Sequence changes in a minibinder against a Reichenbachiella PepSY-like protein

The target is a putative beta-lactamase-inhibitor-like PepSY-like domain-containing protein from Reichenbachiella.

Target sequence: MNKHLALLIIGLLVAWSPTLAQDIPQNRVPSVIVNRFKQDFPKAYDIEWKVKNNQYNVEFETGIFTDHEIWYDTTGEIIRHEEEISHNELPSPVTAKLDRDFNGFRIDDAKRITTSSTVDYSVELNSFTQEWKIIFDKNGEISTQIAD

Starting minibinder sequence: MTAEEELAEILEFLRELKKTAKANKMTFDEVFRLGRSEAGDEGAAYLFDVLDEFIAAEGPRLRSLLDYFKSNPEEVISRLLRFIAEREARERR

Predicted starting complex, target first:
Amino acid sequence: MNKHLALLIIGLLVAWSPTLAQDIPQNRVPSVIVNRFKQDFPKAYDIEWKVKNNQYNVEFETGIFTDHEIWYDTTGEIIRHEEEISHNELPSPVTAKLDRDFNGFRIDDAKRITTSSTVDYSVELNSFTQEWKIIFDKNGEISTQIAD
Amino acid sequence: MTAEEELAEILEFLRELKKTAKANKMTFDEVFRLGRSEAGDEGAAYLFDVLDEFIAAEGPRLRSLLDYFKSNPEEVISRLLRFIAEREARERR
Repeated sequence: MNKHLALLIIGLLVAWSPTLAQDIPQNRVPSVIVNRFKQDFPKAYDIEWKVKNNQYNVEFETGIFTDHEIWYDTTGEIIRHEEEISHNELPSPVTAKLDRDFNGFRIDDAKRITTSSTVDYSVELNSFTQEWKIIFDKNGEISTQIAD
Repeated sequence: MTAEEELAEILEFLRELKKTAKANKMTFDEVFRLGRSEAGDEGAAYLFDVLDEFIAAEGPRLRSLLDYFKSNPEEVISRLLRFIAEREARERR
């Protein structure tokens, strides 16, 4: 039963949390990337930049509780965009697959994953005994299934 | 405090619970229930009380609080604001 410890741990973690070394200030991000980002998401808030493996990552929010994550290459091209979605935004083939093959699981999170060539859907599922992270294409075909 | 100010406080509280859930690899609903059970009569209990009453009032429309907000944000925010205003009116009597 680690769940009630989570709230107690959060109080302690805030007091003892180290500064994350991956976060960088916006002035360390190439201007081509920042300009592209501001043009695409002028109303973004809670913006956090990171650099990792020669890619620039930005985490931000839009609207009401919609989390985003984007990876840019060094030239400002979007490599990958992950956007939180409501469960009812999942394609019908995906929800049908979930109802058929994962009955008894609760959907904890759903995201749309967009690259230059694909749109896929990441779904986090939970039951009493199992947690899964599954990536579906728009037709409900699974490309990845990882125990969480 | 106005209903709009209280709405803003509640939305910030929900955002913090969402961040907590993500940081601890828990669902939002698990963090909400755990936080509710741990709050007792302390300061956060008021916020949990308002949210619990709203959840009950929405009934079948609300199966998952966070998903409800994502599904129709403007309507849900309007419903919550109205709920807060009505609750405050009852308390003034």

All structures and outcomes described here reflect a computational model's view of the interface, and none is a laboratory measurement.

The R15L/E30R/V31Y mutant is predicted to reduce binding relative to the running best, initially the starting design. Binder Arg15, in helix 1, forms a salt bridge with target Glu61 and rests against Tyr45 and Phe65, whereas binder Glu30 and Val31 make little or no contact. The mutant cannot be placed reliably on the target. Leucine's inability to pair with Glu61 is a plausible cause, although the changes are not separated.

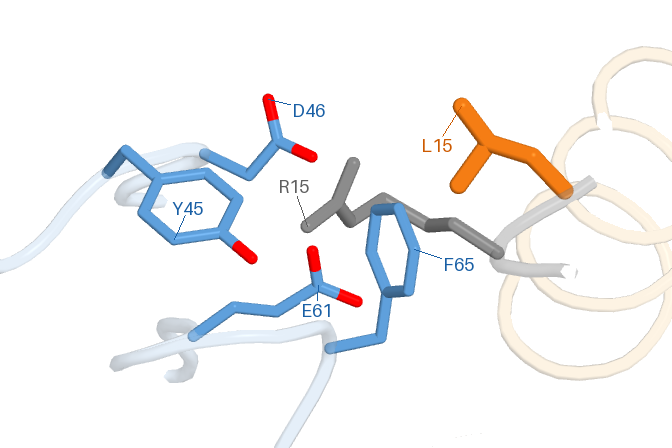
R15L with target Tyr45, Asp46, Glu61 and Phe65, showing the old side chain in gray, the new one in orange and target residues in blue. These views use one predicted model apiece and draw its polar contacts as dashes; the text counts only contacts that most of the models share.

As a variant of the running best, K18H/M26Y/L34V is a much weaker predicted binder. Binder Lys18, in helix 1, lies against target Phe65 and forms salt bridges with target Asp67 and Glu84, while binder Met26 and Leu34 have no lasting contacts. No dependable binding mode emerges. Histidine, shorter and mostly neutral, probably substitutes poorly for lysine here.

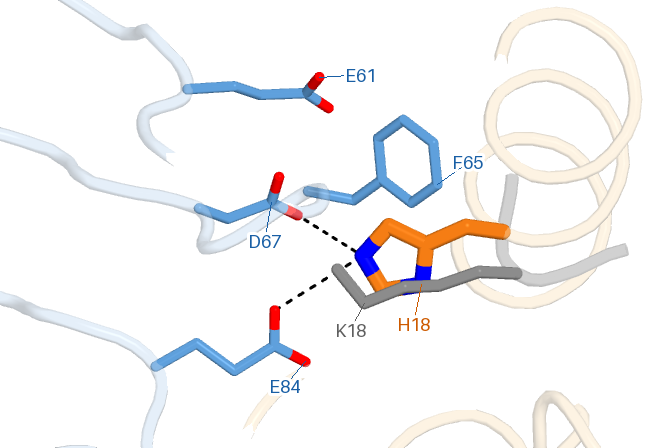
K18H with target Glu61, Phe65, Asp67 and Glu84.

When K18E is introduced into the running best, predicted binding is greatly weakened. The complex again has no well-defined arrangement, and this time the loss traces to position 18 alone. The likely reason is that a carboxylate is repelled by target Asp67 and Glu84, which attract the original lysine.

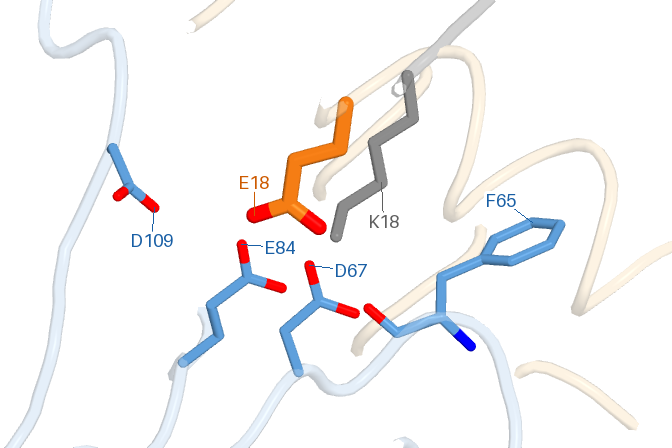
K18E, laid onto the earlier design's pose, with target Phe65, Asp67, Glu84 and Asp109.

Taken as a whole, R15H/E16M/K70R is expected to bind more tightly than the running best, and it takes over that role. Binder His15 hydrogen-bonds to target Glu61 in place of the salt bridge and still touches Phe65. Binder Met16 reaches target Ile10, where glutamate had no steady partner. In helix 4, binder Arg70 preserves lysine's salt bridge to target Glu84 and contact with Ser86, and adds packing against Glu84 and Ile85. The binder shifts, pairing its Lys22 with target Asp67 and drawing its Leu11, Leu14 and Leu66 away from Phe65. The gain cannot be assigned to any one change.

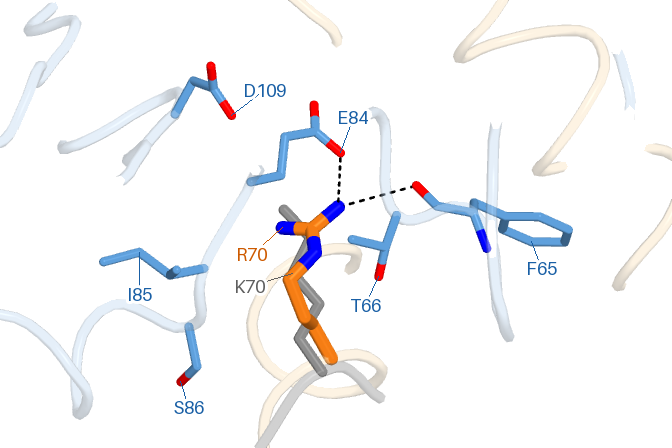
K70R with target Phe65, Thr66, Glu84, Ile85, Ser86 and Asp109.

For the D29W mutant, computed binding is weaker than that of the running best. Binder Asp29, in helix 2, only grazes target Arg106, and tryptophan finds no stable contact. As the binder moves, its Thr20 meets target Ile9, but its Met16, Thr27 and Arg70 lose their packing against target Ile10, Asp108 and Ser86, respectively. A small acidic residue near Arg106 may help to orient the binder.

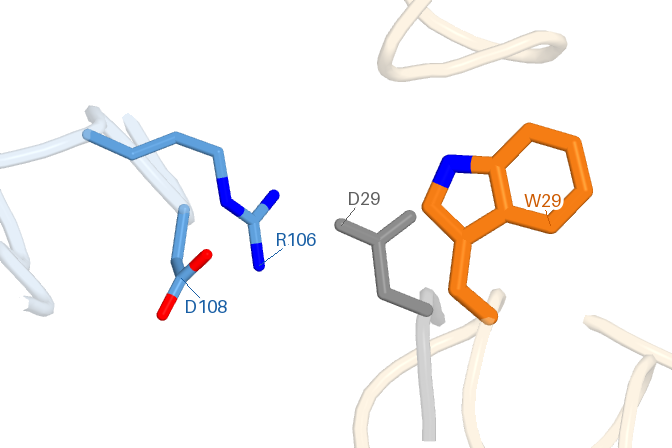
D29W with target Arg106 and Asp108.

The predicted effect of M1L/K22E/D67E is to reduce binding sharply relative to the running best. Binder Lys22, in helix 1, forms salt bridges with target Glu59 and Asp67, whereas Glu22 sits near the like charges of target Asp67 and Glu84. At binder position 67, glutamate retains the contacts with target His87 but loses the hydrogen bond to Ser86. Binder residue 1 stays unengaged. In the shifted complex, binder Lys19 pairs with target Glu61 and binder Met16 leaves target Ile10. Repulsion at position 22 is the simplest explanation, though it is not tested alone.

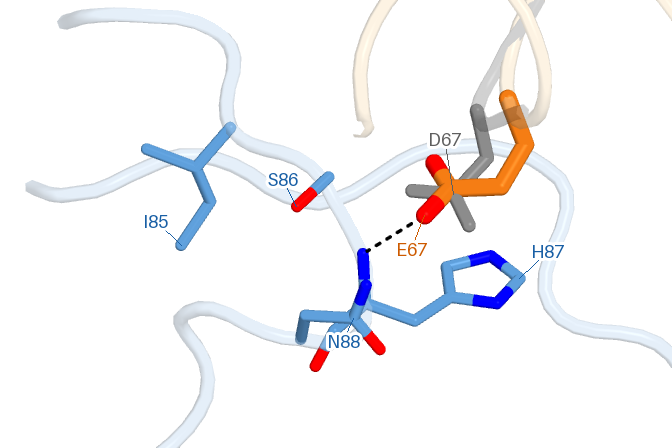
Binder D67E with target Ile85, Ser86, His87 and Asn88.

As a variant of the running best, H15R/L47F/E53A is modelled as a far weaker binder. Binder His15 contacts target Glu61 and Phe65, while Leu47 and Glu53, in binder helix 3, make no persistent contact. The mutant's placement is too uncertain to assign new contacts. Arginine is accommodated at position 15 in the starting design, so it may fit the shifted interface less well, or the helix 3 changes may disturb the fold.

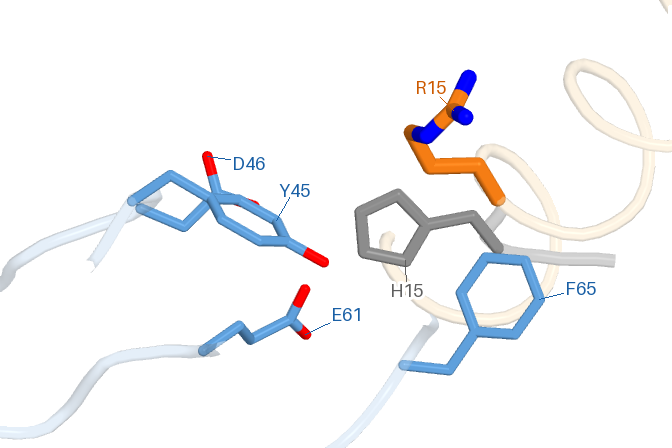
H15R with target Tyr45, Asp46, Glu61 and Phe65.

When E9K/H15R/P73A is introduced into the running best, computed binding falls steeply. Besides His15, this mutant replaces binder Glu9, which touches target Lys3, and binder Pro73, which brushes target Ile64. No trustworthy docking results. The recurrence of H15R suggests a preference for histidine, but a new positive charge near Lys3 or the loss of proline from helix 5 could also be responsible.

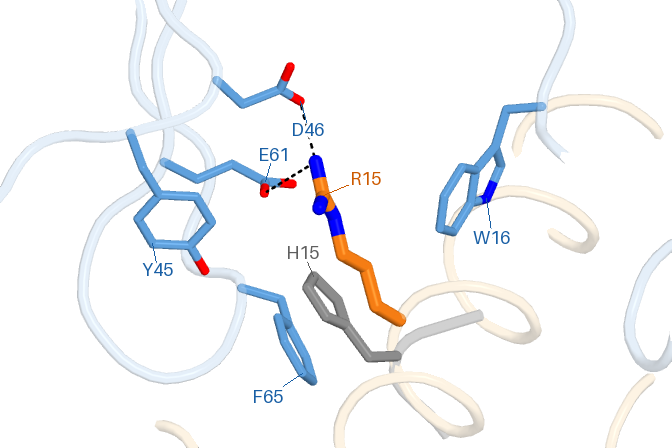
H15R with target Trp16, Tyr45, Asp46, Glu61 and Phe65.

Taken together, the changes K19N/T20M/Y46F are expected to leave binding much looser than in the running best. Binder Lys19, in helix 1, forms a salt bridge with target Asp46, and asparagine makes no steady contact in its place. Binder Met20 touches target Leu13 as threonine does, and binder position 46 remains off the interface. The binder also moves, separating its Arg70 from target Ile85 and Ser86. The missing charge pair may underlie the decline.

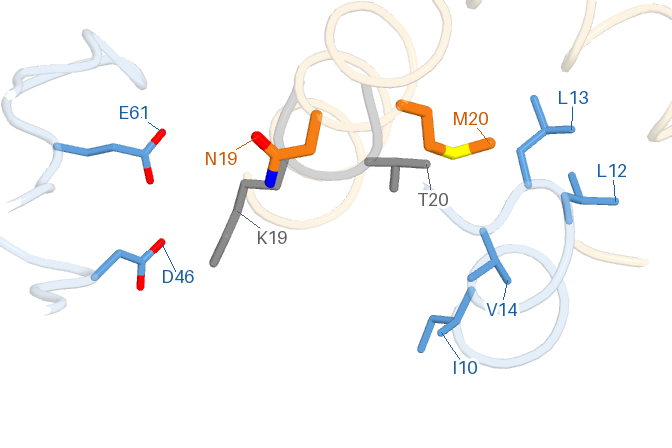
T20M and K19N with target Ile10, Leu12, Leu13, Val14, Asp46 and Glu61.

For T27N/L34W/D67T, predicted binding is weaker than that of the running best. Binder Asn27, in a loop, adds a hydrogen bond to target Asp108, and binder Trp34 keeps leucine's contact with target Leu13. In helix 4, however, binder Asp67 hydrogen-bonds to target Ser86 and the His87 backbone, whereas threonine scarcely reaches Ser86. Binder Arg70 trades packing against target Glu84 and Ile85 for a hydrogen bond to the Ile64 backbone. The losses along helix 4 appear to outweigh the gains.

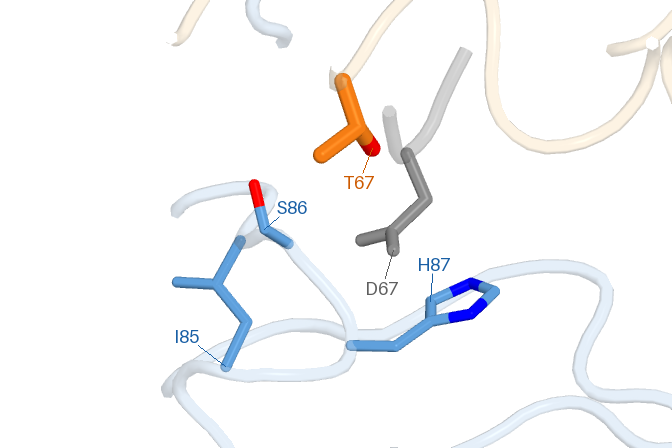
Binder D67T with target Ile85, Ser86 and His87.

The N24G/L47V/R70Q mutant is predicted to reduce binding severely relative to the running best. Binder Asn24 touches target Val14 and hydrogen-bonds to the Ala15 backbone, while glycine barely meets Ala15. Binder position 47 stays out of contact. Binder Gln70 hydrogen-bonds to target Glu84 and the Phe65 backbone, but lacks arginine's salt bridge and packing. Both the lost charge and a flexible glycine in helix 1 could contribute.

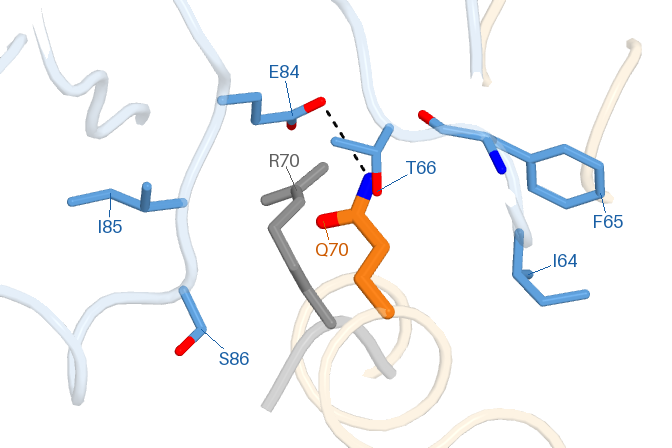
R70Q with target Ile64, Phe65, Thr66, Glu84, Ile85 and Ser86.

As a variant of the running best, R63S is a stronger predicted binder, and it is carried forward. Binder Arg63, in helix 4, has no consistent partner, whereas serine packs against target Arg106 in a shifted complex. Removing a long, positive side chain probably lets the helix settle closer to this part of the target.

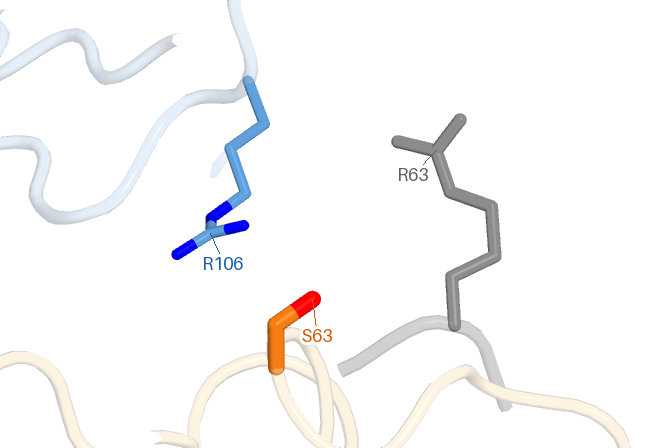
R63S with target Arg106, the old binder laid onto the new pose.

When I77P is introduced into the running best, modelled binding is greatly weakened. Binder Ile77, in helix 5, rests against target Ile64, which proline hardly reaches. The binder repositions, so that its Asp67 packs against target Ser86 and its Arg70 leaves target Ile85. Proline likely costs a hydrophobic contact and, lacking a backbone NH, also distorts the helix.

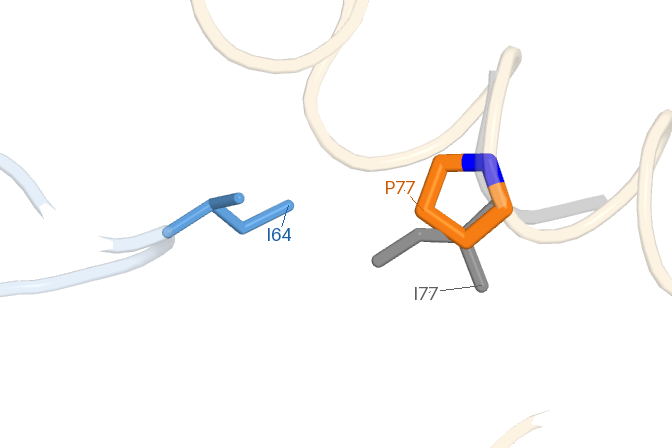
I77P with target Ile64, the old binder laid onto the new pose.

Taken as a whole, E38K/P60V/D67Y is expected to bind more tightly than the running best, which it replaces. Binder Tyr67 gives up aspartate's hydrogen bond to target Ser86, but bonds to both the backbone and side chain of His87 and extends its packing across target Ile107 to Ala110. Binder positions 38 and 60 make no steady contact before or after. With the accompanying shift, binder Ser63 and Ser64 hydrogen-bond to target Asp108 and the Ile107 backbone, respectively. Target Arg106 now meets binder Arg61 instead of Asp29 and Ser63, and binder Phe69 leaves target Ile64. The aromatic ring's broader reach plausibly explains the gain, although the other changes may act indirectly.

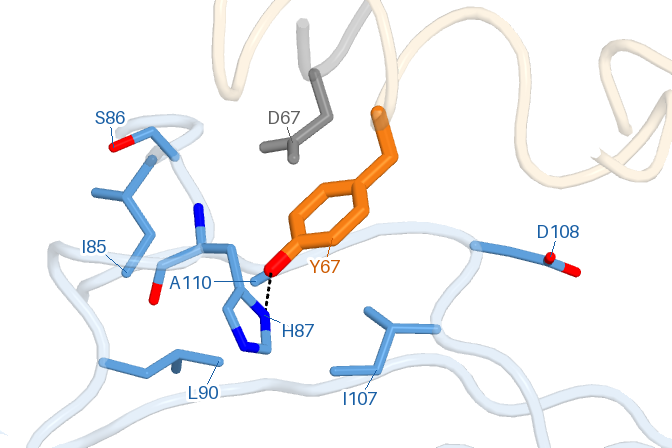
Binder D67Y with target Ile85, Ser86, His87, Leu90, Ile107, Asp108 and Ala110.

For F13S/L14M/T20S, computed binding is far weaker than that of the running best. In binder helix 1, Phe13 makes no sustained contact, and Leu14 and Thr20 only skim target Phe65 and Leu13, respectively. The mutant has no reliable position on the target. These slight contacts do not explain the result, and replacing phenylalanine with serine may instead loosen the binder's own packing.

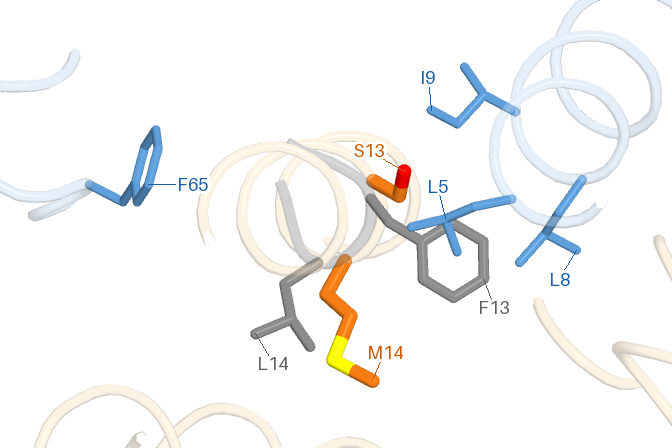
F13S and L14M with target Leu5, Leu8, Ile9 and Phe65.

The best design overall carries R15H/E16M/E38K/P60V/R63S/D67Y/K70R. Its interface is confidently modelled, and it is predicted to bind far better than the starting design.

Final sequence: MTAEEELAEILEFLHMLKKTAKANKMTFDEVFRLGRSKAGDEGAAYLFDVLDEFIAAEGVRLSSLLYYFRSNPEEVISRLLRFIAEREARERR

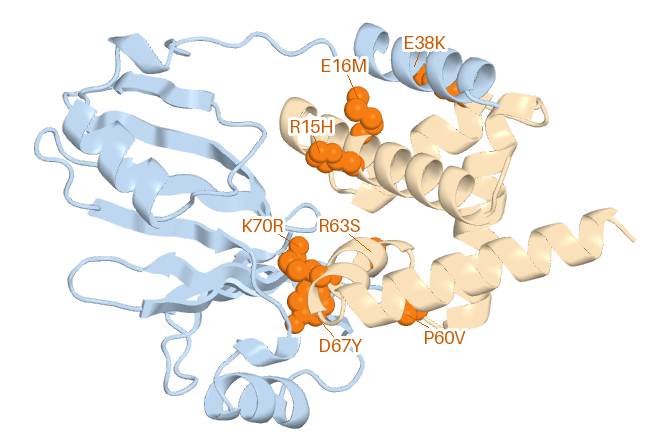
The final complex, with the target in pale blue, the binder in pale orange and side chains that differ from the start as orange spheres.

The predictions favor a binder that meets the acidic surface around target Phe65 with positive and hydrogen-bonding side chains. On binder helix 1, Lys18 pairs with target Asp67 and Glu84, binder Lys19 with target Asp46, and binder Lys22 with target Glu59 and Asp67. Binder His15 hydrogen-bonds to target Asp46 and Glu61 and packs against Phe65. On helix 4, the favored residues are a small serine at 63 near target Asp108, a tyrosine at 67 spanning target His87 and Ile107 to Ala110, and an arginine at 70 bridging target Glu84 and Asp109. On helix 5, hydrophobic Ile77 covers target Ile64.

Single changes support serine at binder position 63 and argue against glutamate at 18, tryptophan at 29 and proline at 77. The other preferences rest on combined changes and are less certain. With that caveat, the predictions also disfavor replacing binder His15, removing positive charge at 19, 22 or 70, and assuming that residues with little target contact can be changed freely.